Designing a minibinder for a bacteriocin immunity protein

A phenylalanine sits in a loop of the target, a bacterial bacteriocin immunity protein, and side chains from several strands of an 89-residue minibinder gather around it. All structures and effects on binding here are computed, not measured, and reflect how a predictive model judges the interface.

Target sequence: MKNNKFFNKILELTETALATPEIKKDKNLCEILEKVKDSAAKGEFYYDYKKEFQPAISGFTIRNGFSTPKVLLELLAEVKTPKAWSGL

Starting binder: MRVLPLFSEGNKMLFLFSTNVRGEELYLVVYYDKNKRKYAIYYYDEETNEFYKVKKSFRAKGILVSDKEFRRIKRRIKRKVRRYIKKEQ

Here is the predicted structure of the unmutated complex.
Amino acid sequence: MKNNKFFNKILELTETALATPEIKKDKNLCEILEKVKDSAAKGEFYYDYKKEFQPAISGFTIRNGFSTPKVLLELLAEVKTPKAWSGL
Amino acid sequence: MRVLPLFSEGNKMLFLFSTNVRGEELYLVVYYDKNKRKYAIYYYDEETNEFYKVKKSFRAKGILVSDKEFRRIKRRIKRKVRRYIKKEQ
Repeated sequence: MKNNKFFNKILELTETALATPEIKKDKNLCEILEKVKDSAAKGEFYYDYKKEFQPAISGFTIRNGFSTPKVLLELLAEVKTPKAWSGL
Repeated sequence: MRVLPLFSEGNKMLFLFSTNVRGEELYLVVYYDKNKRKYAIYYYDEETNEFYKVKKSFRAKGILVSDKEFRRIKRRIKRKVRRYIKKEQ
């Protein structure tokens, strides 16, 4: 299936993020990452209807000394939900 | 003021900013559309993990950020975003 590469990429990124020590300690971010991972495991696009994906990464970044691991930046680029960008 | 680019794809950009206002560290999330040349600025409430759009004065952490203070913050944001775009070209 042509979307298998996309979902496998998301699975790899979320698994890497969830294994990252500083991320593992952040329960709010981990909850959101598990949702993204579960959606990709089912071969489904993650639709962020609650608009919680970007805030979880921002909140983690603030608590992590204003620093974001590369894996989260890659997830932001790959997890494209039109509703998340509707604020412009 | 610190800036961290979180996302840049196509004409859409997302930044996290930190700024100090009278001793309080405030976090703002900034969406920028390169085509429209428009900014949407949100205050990030750390306790609720929610964004609140700000256009003028706003309350954060028990203080009132005045219109004048917010205009200064906006100018600094715009300057840093433009600098980031220039470096990407």

Each round mutates the reference, meaning the best design so far, and is compared with it. Target residues are labelled as such; all others belong to the binder.

Round 1. Q: Are p.Arg2Met and p.Phe17Leu together predicted to make a weaker binder? A: Yes, a weaker one. On strand 1, methionine rests against target Phe66 as arginine does, while position 17 on strand 2 only grazes that residue before and after. These similar contacts do not explain the loss, and neither mutation can be singled out.

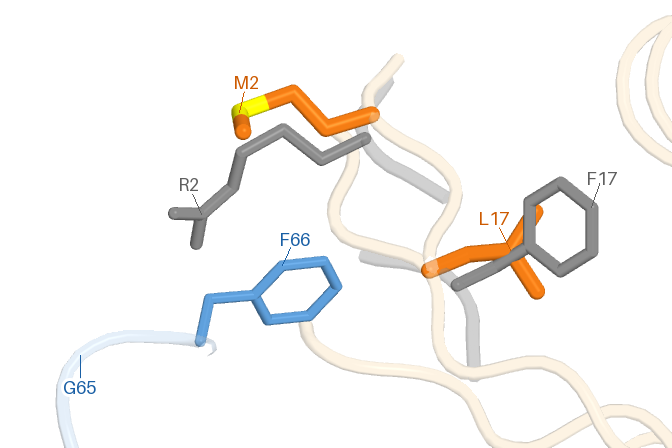
Mutations p.Arg2Met and p.Phe17Leu near target Gly65 and Phe66, with old side chains gray, new ones orange and target residues blue. Dashes in these pictures mark polar contacts in a single prediction; the description keeps to bonds found in a majority of the models.

Round 2. Q: Does p.Leu4Ile tend to improve or spoil predicted binding? A: It tends to spoil it. This strand 1 position still meets target Phe66, but Tyr42 loses its hydrogen bond to the backbone of target Gly87. Isoleucine is as greasy as leucine but branches nearer the backbone, so shape may matter here.

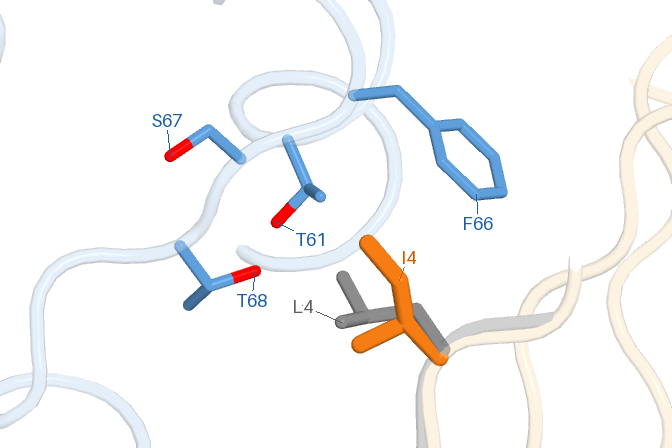
Mutation p.Leu4Ile with target Thr61, Phe66, Ser67 and Thr68.

Round 3. Q: True or false: p.Ala40Leu with p.Glu46Asp boosts predicted affinity? A: False; it stays about level, and the reference stands. Position 40 on strand 4 trades a faint touch on target Gly87 and Leu88 for one on target Ser86. The shorter loop residue Asp46 gives up a marginal contact with target Ile62, and Leu16 picks up target Ser58. Both mutated positions seem peripheral.

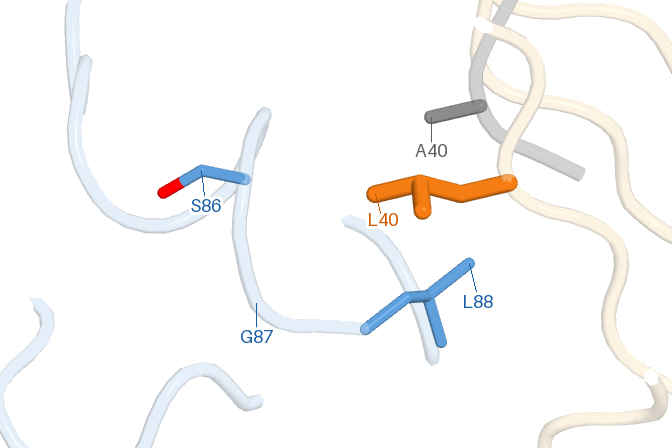
Mutation p.Ala40Leu with target Ser86, Gly87 and Leu88.

Round 4. Q: Does p.Leu14His raise modelled binding? A: It doesn't; binding is essentially flat, and Leu14 stays. Histidine on strand 2 keeps the contact with target Gln54 and adds a hydrogen bond to target Ser58, which Leu16 now also meets. The new bond may only repay the cost of taking a polar group out of water.

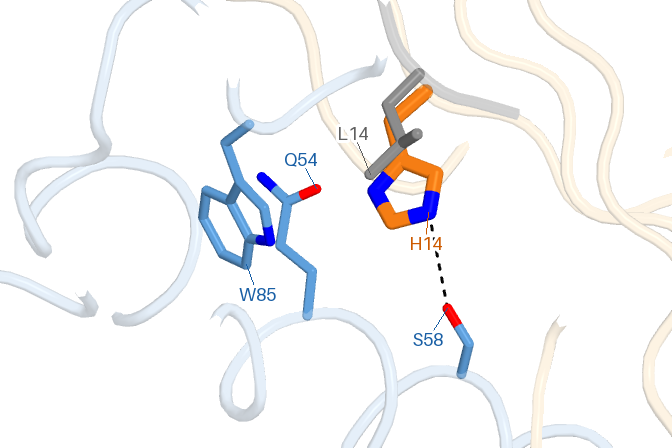
Mutation p.Leu14His with target Gln54, Ser58 and Trp85.

Round 5. Q: Do p.Ser18Ala and p.Asp33Asn push predicted affinity up or down? A: Up, and both enter the reference. Ala18 on strand 2 lies against target Phe66, as serine does. On strand 3, Asn33 settles against target Leu88, which aspartate only brushes, although Tyr42 loses its bond to the backbone of target Gly87. Shedding a hydroxyl and a charge may suit these nonpolar neighbours, but the credit belongs to the pair.

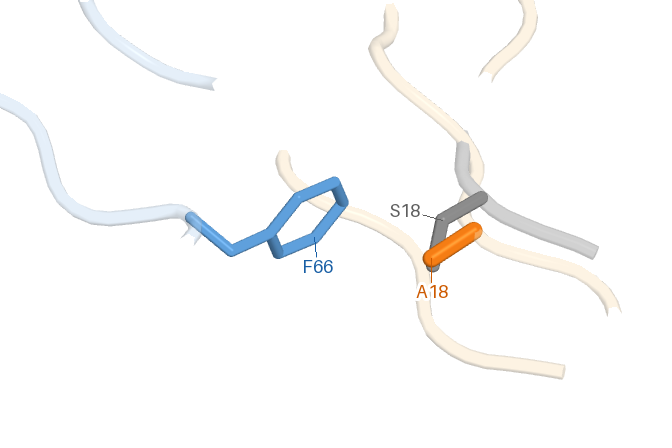
Mutation p.Ser18Ala with target Phe66.

Round 6. Q: Might p.Leu4Tyr make this a weaker binder? A: Yes, it is predicted to be far weaker. Leucine nestles against target Phe66, whereas the tyrosine variant cannot be placed reliably on the target. The ring may be too bulky, but there are no trustworthy new contacts to confirm that.

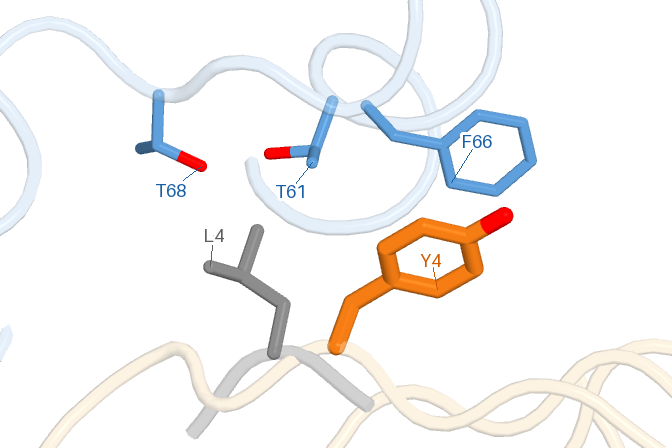
Mutation p.Leu4Tyr with target Thr61, Phe66 and Thr68.

Round 7. Q: Does p.Leu4Tyr combined with p.Lys53Arg improve or spoil computed binding? A: It spoils it badly. Tyr4 reaches target Thr61 as well as Phe66, while position 53 on strand 5 has no lasting contact either way. Lys36 gains a hydrogen bond to the backbone of target Leu88, and Asn49 meets target Asn28. These additions do not explain the drop, but round 6 points to the tyrosine.

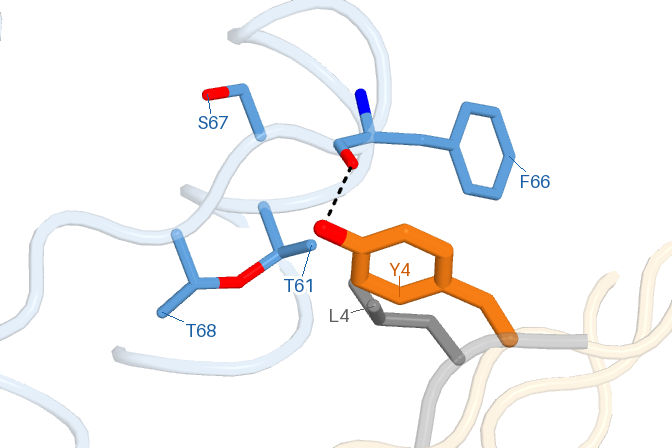
Mutation p.Leu4Tyr with target Thr61, Phe66, Ser67 and Thr68.

Round 8. Q: True or false: p.Met13Tyr boosts affinity? A: False; predicted affinity stays about level, and Met13 remains. On strand 2, methionine has no stable partner and tyrosine merely skims target Trp85. Leu14 shifts from target Gln54 to target Leu76, which Phe7 releases. Tyr31 gains target Gln54, and Tyr44 exchanges a hydrogen bond to target Arg63 for contact with target Pro55. The gains and losses may cancel.

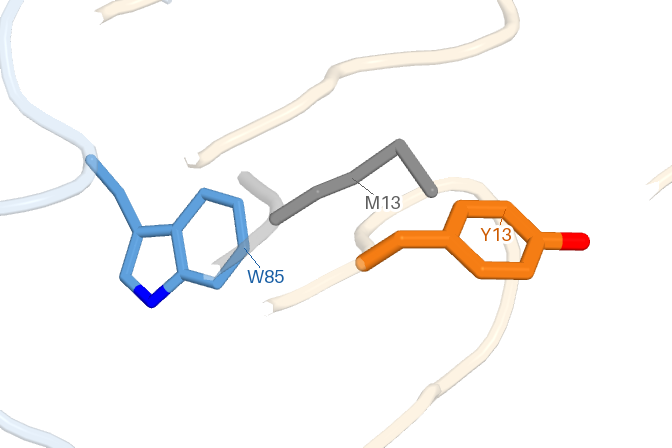
Mutation p.Met13Tyr with target Trp85.

Round 9. Q: Do p.Ala18Asp and p.Tyr31Phe raise predicted binding? A: They don't; they lower it. Asp18 all but loses alanine's contact with target Phe66. On strand 3, Phe31 keeps target Trp85 and Ser86 and adds target Gln54 and Leu88. A charge beside the target's phenyl ring is a plausible cause, though neither mutation is tested alone.

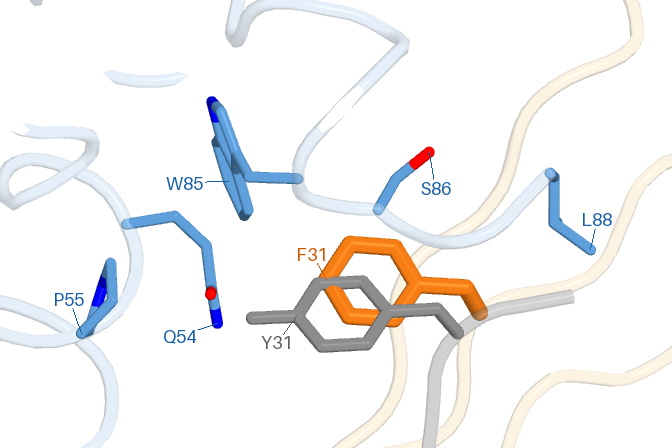
Mutation p.Tyr31Phe with target Gln54, Trp85, Ser86 and Leu88.

Round 10. Q: Which way do p.Asn33Asp and p.Phe51Leu push computed affinity? A: Neither way, it seems, so the reference holds. Asp33 returns to a glancing touch on target Leu88, and the smaller Leu51 on strand 5 keeps target Pro55 but loses target Ser58. This hints that Ala18 matters more in round 5, although the change at position 51 clouds the comparison.

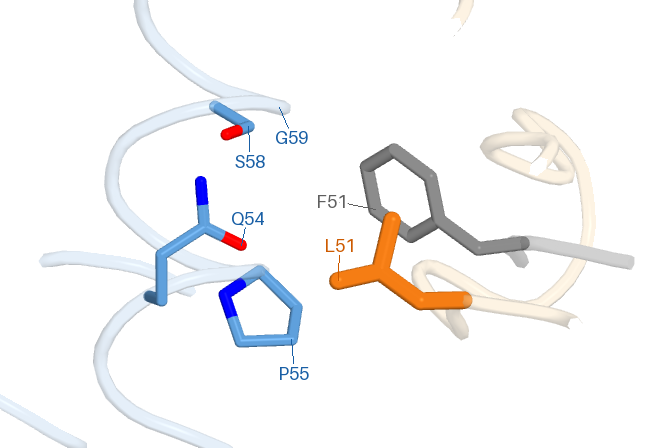
Mutation p.Phe51Leu with target Gln54, Pro55, Ser58 and Gly59.

Round 11. Q: Would p.Leu4Lys with p.Tyr31Val give a weaker binder? A: Yes, much weaker in the prediction. Lys4 still lies against target Phe66 but brings a charge. Val31 loses tyrosine's contacts with target Trp85 and Ser86 and scarcely reaches target Leu88, while Leu6 gains target Ser58. The added charge, the missing ring or both could be responsible.

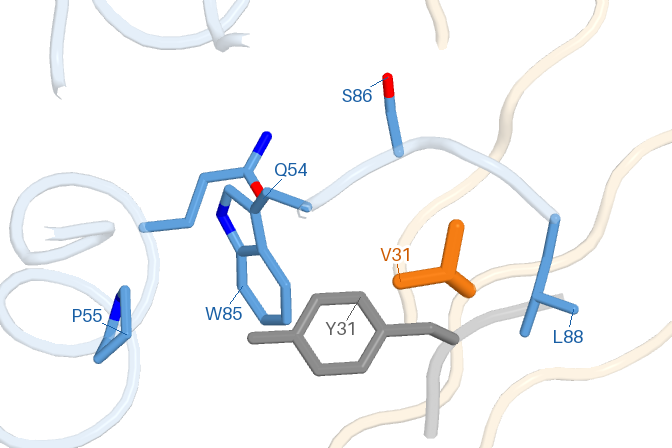
Mutation p.Tyr31Val with target Gln54, Trp85, Ser86 and Leu88.

Round 12. Q: Does p.Lys53Arg alone tend to improve or spoil modelled binding? A: It seems to do neither, and is not kept. Both side chains are positive, and neither engages the target consistently. This supports reading the loss in round 7 as the work of Tyr4.

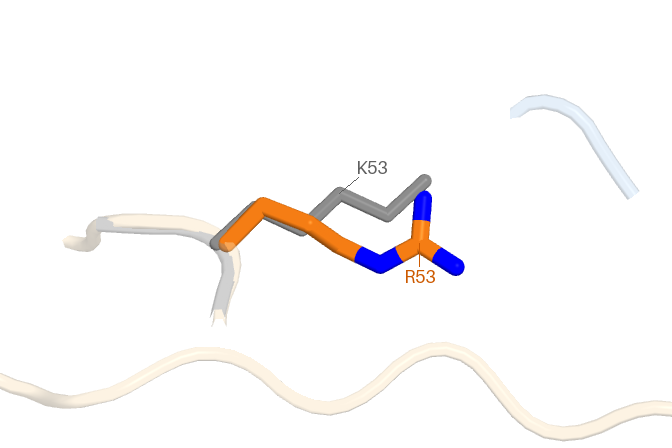
Mutation p.Lys53Arg, with no target residue near enough to draw.

Round 13. Q: True or false: p.Lys12Phe boosts affinity? A: True; predicted affinity rises sharply, and Phe12 joins the reference. Lysine at this strand 2 position has no settled contact, whereas phenylalanine lies against target Trp85. Val29 gains target Ser58 and Tyr31 gains target Gln54, while Ala40 leaves target Leu88. Covering the broad tryptophan ring with another aromatic ring probably buries useful nonpolar surface.

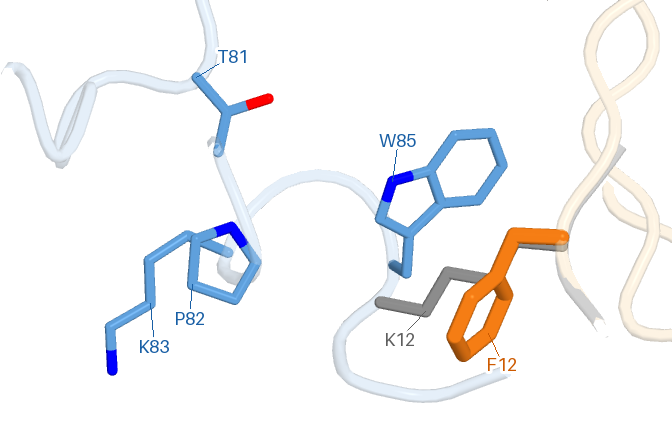
Mutation p.Lys12Phe with target Thr81, Pro82, Lys83 and Trp85.

Round 14. Q: Do p.Phe12Met and p.Asn33Phe raise computed binding? A: They don't; they lower it greatly. Met12 loses target Trp85 and only brushes target Gln54. Phe33 gives up both asparagine's packing against target Leu88 and its hydrogen bond to that residue's backbone. Phe7 also leaves target Trp85, and Tyr31 leaves target Gln54. Each mutation removes contacts, so both may contribute.

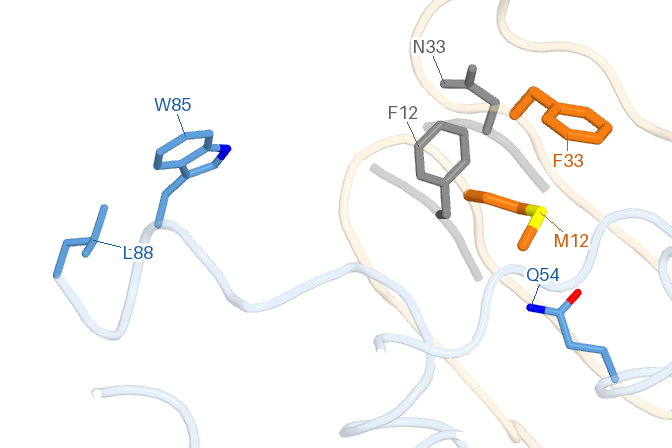
Mutations p.Asn33Phe and p.Phe12Met with target Gln54, Trp85 and Leu88.

Round 15. Q: Does p.Tyr44His push expected affinity up or down? A: Down. On strand 4, tyrosine covers target Gly59 and Ile62 and hydrogen-bonds to target Arg63. Histidine keeps target Ile62 but otherwise turns to target Pro55 and Ser58, bonding to the latter. Leu16 and Val29 lose that serine, and Leu6 loses target Thr68. Tyr31 gains target Ala84 and a hydrogen bond to target Gln54, and Ala40 regains target Leu88, apparently too little to replace what the longer tyrosine supports.

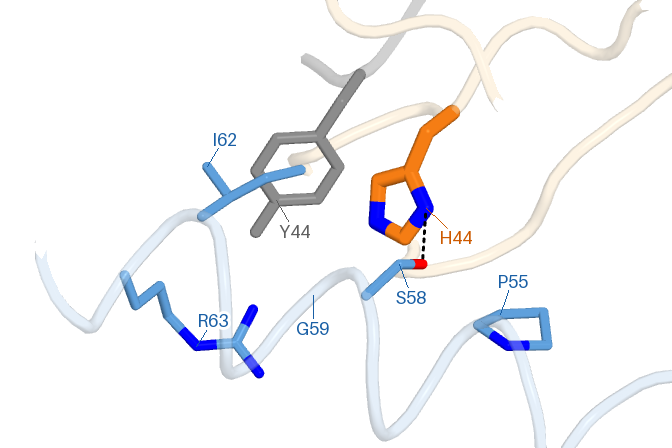
Mutation p.Tyr44His with target Pro55, Ser58, Gly59, Ile62 and Arg63.

Round 16. Q: Might p.Leu4Ile with p.Tyr27Met weaken the binder? A: Yes, the predicted weakening is large. In the reference, Leu4 meets target Phe66, and Tyr27 on strand 3 spans target Ile62 and Phe66. The variant has no dependable bound arrangement to inspect. Isoleucine is already unfavorable in round 2, and removing a ring from the same patch may compound that.

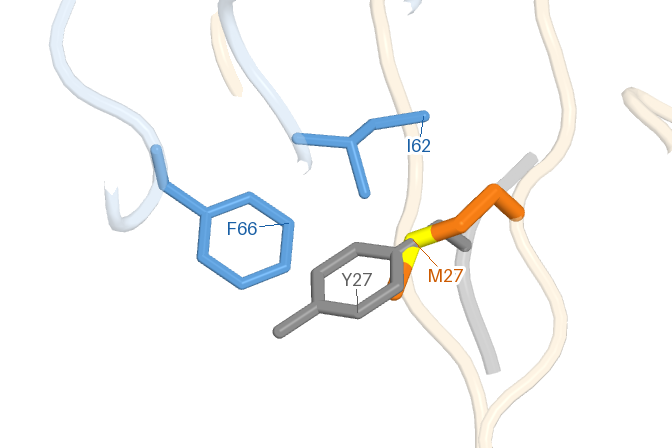
Mutation p.Tyr27Met with target Ile62 and Phe66.

Round 17. Q: True or false: p.Glu9Trp with p.Tyr32Ile boosts affinity? A: False; computed affinity goes down. Glu9 on strand 1 forms a salt bridge with target Lys80, whereas tryptophan simply leans on that lysine. Position 32 on strand 3 grazes target Trp85 and Leu88 in both forms. Losing the charge pair is a likely cause, though Ile32 may also play a part.

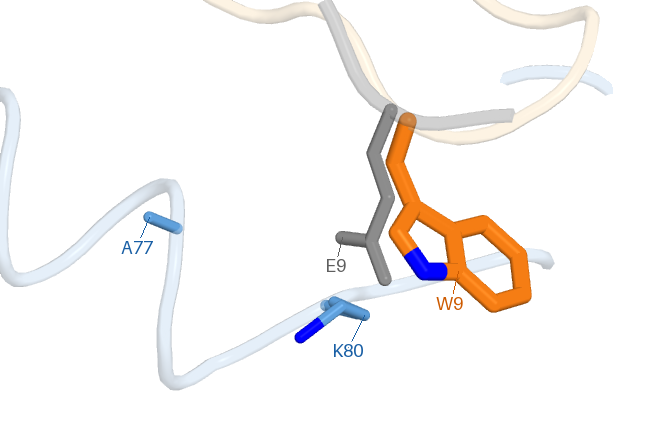
Mutation p.Glu9Trp with target Ala77 and Lys80.

Round 18. Q: Does p.Leu4Tyr raise predicted binding now that Phe12 is present? A: It doesn't; it lowers it steeply. Replacing the leucine beside target Phe66 again leaves the binder's placement uncertain. The gain at target Trp85 apparently cannot make up for a poor fit here.

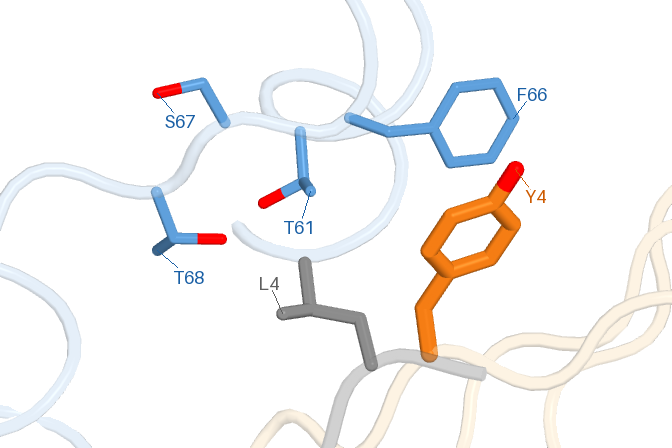
Mutation p.Leu4Tyr with target Thr61, Phe66, Ser67 and Thr68.

Round 19. Q: Which way does p.Lys38Glu push modelled affinity? A: Far down. Lysine on strand 4 lies along target Leu88 and hydrogen-bonds to the backbone of target Gly87, and glutamate does neither. Asn33 also loses its bond to target Leu88, Val29 leaves target Ser58, and Tyr31 leaves target Gln54. Glutamate cannot donate a hydrogen bond to a carbonyl, and the carboxylate ending the modelled target chain may repel it.

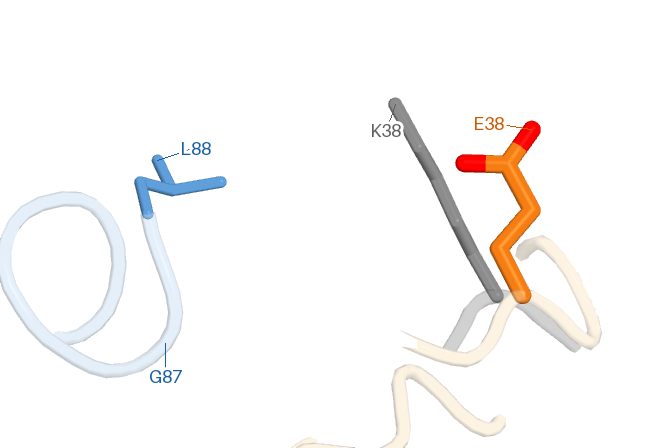
Mutation p.Lys38Glu with target Gly87 and Leu88.

The best design overall carries p.Lys12Phe, p.Ser18Ala and p.Asp33Asn, and is predicted to bind far better than the start, with a confidently modelled interface.

Final binder: MRVLPLFSEGNFMLFLFATNVRGEELYLVVYYNKNKRKYAIYYYDEETNEFYKVKKSFRAKGILVSDKEFRRIKRRIKRKVRRYIKKEQ

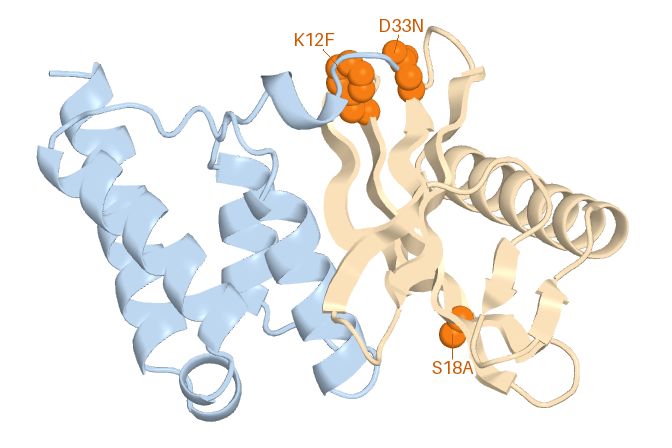
The whole final complex, with the target pale blue, the binder pale orange and the side chains that differ from the start as orange spheres.

The predictions favor a binder that covers both target Phe66 and target Trp85. Around target Phe66, they favor Leu4, small nonpolar Ala18 and aromatic Tyr27, with Arg2 and Leu16 completing the patch. At target Trp85 they favor an aromatic ring at position 12, the clearest gain from a single mutation, alongside Phe7 and Tyr31.

Polar contacts support this packing. The predictions favor a positive hydrogen-bond donor at position 38 for the target's chain end, where Asn33 and Lys36 also bond. They prefer tyrosine at position 44, reaching target Arg63, and probably an acid at position 9, facing target Lys80.

They argue against isoleucine or tyrosine at position 4, histidine at 44 and an acid at 38. Paired mutations also suggest, less firmly, avoiding charge at 4 or 18, a bulky ring at 33, and loss of the rings at 12, 27 or 31. Extra contacts alone do not ensure better predicted binding; the shape and charge of each side chain have to suit the part of the target it faces.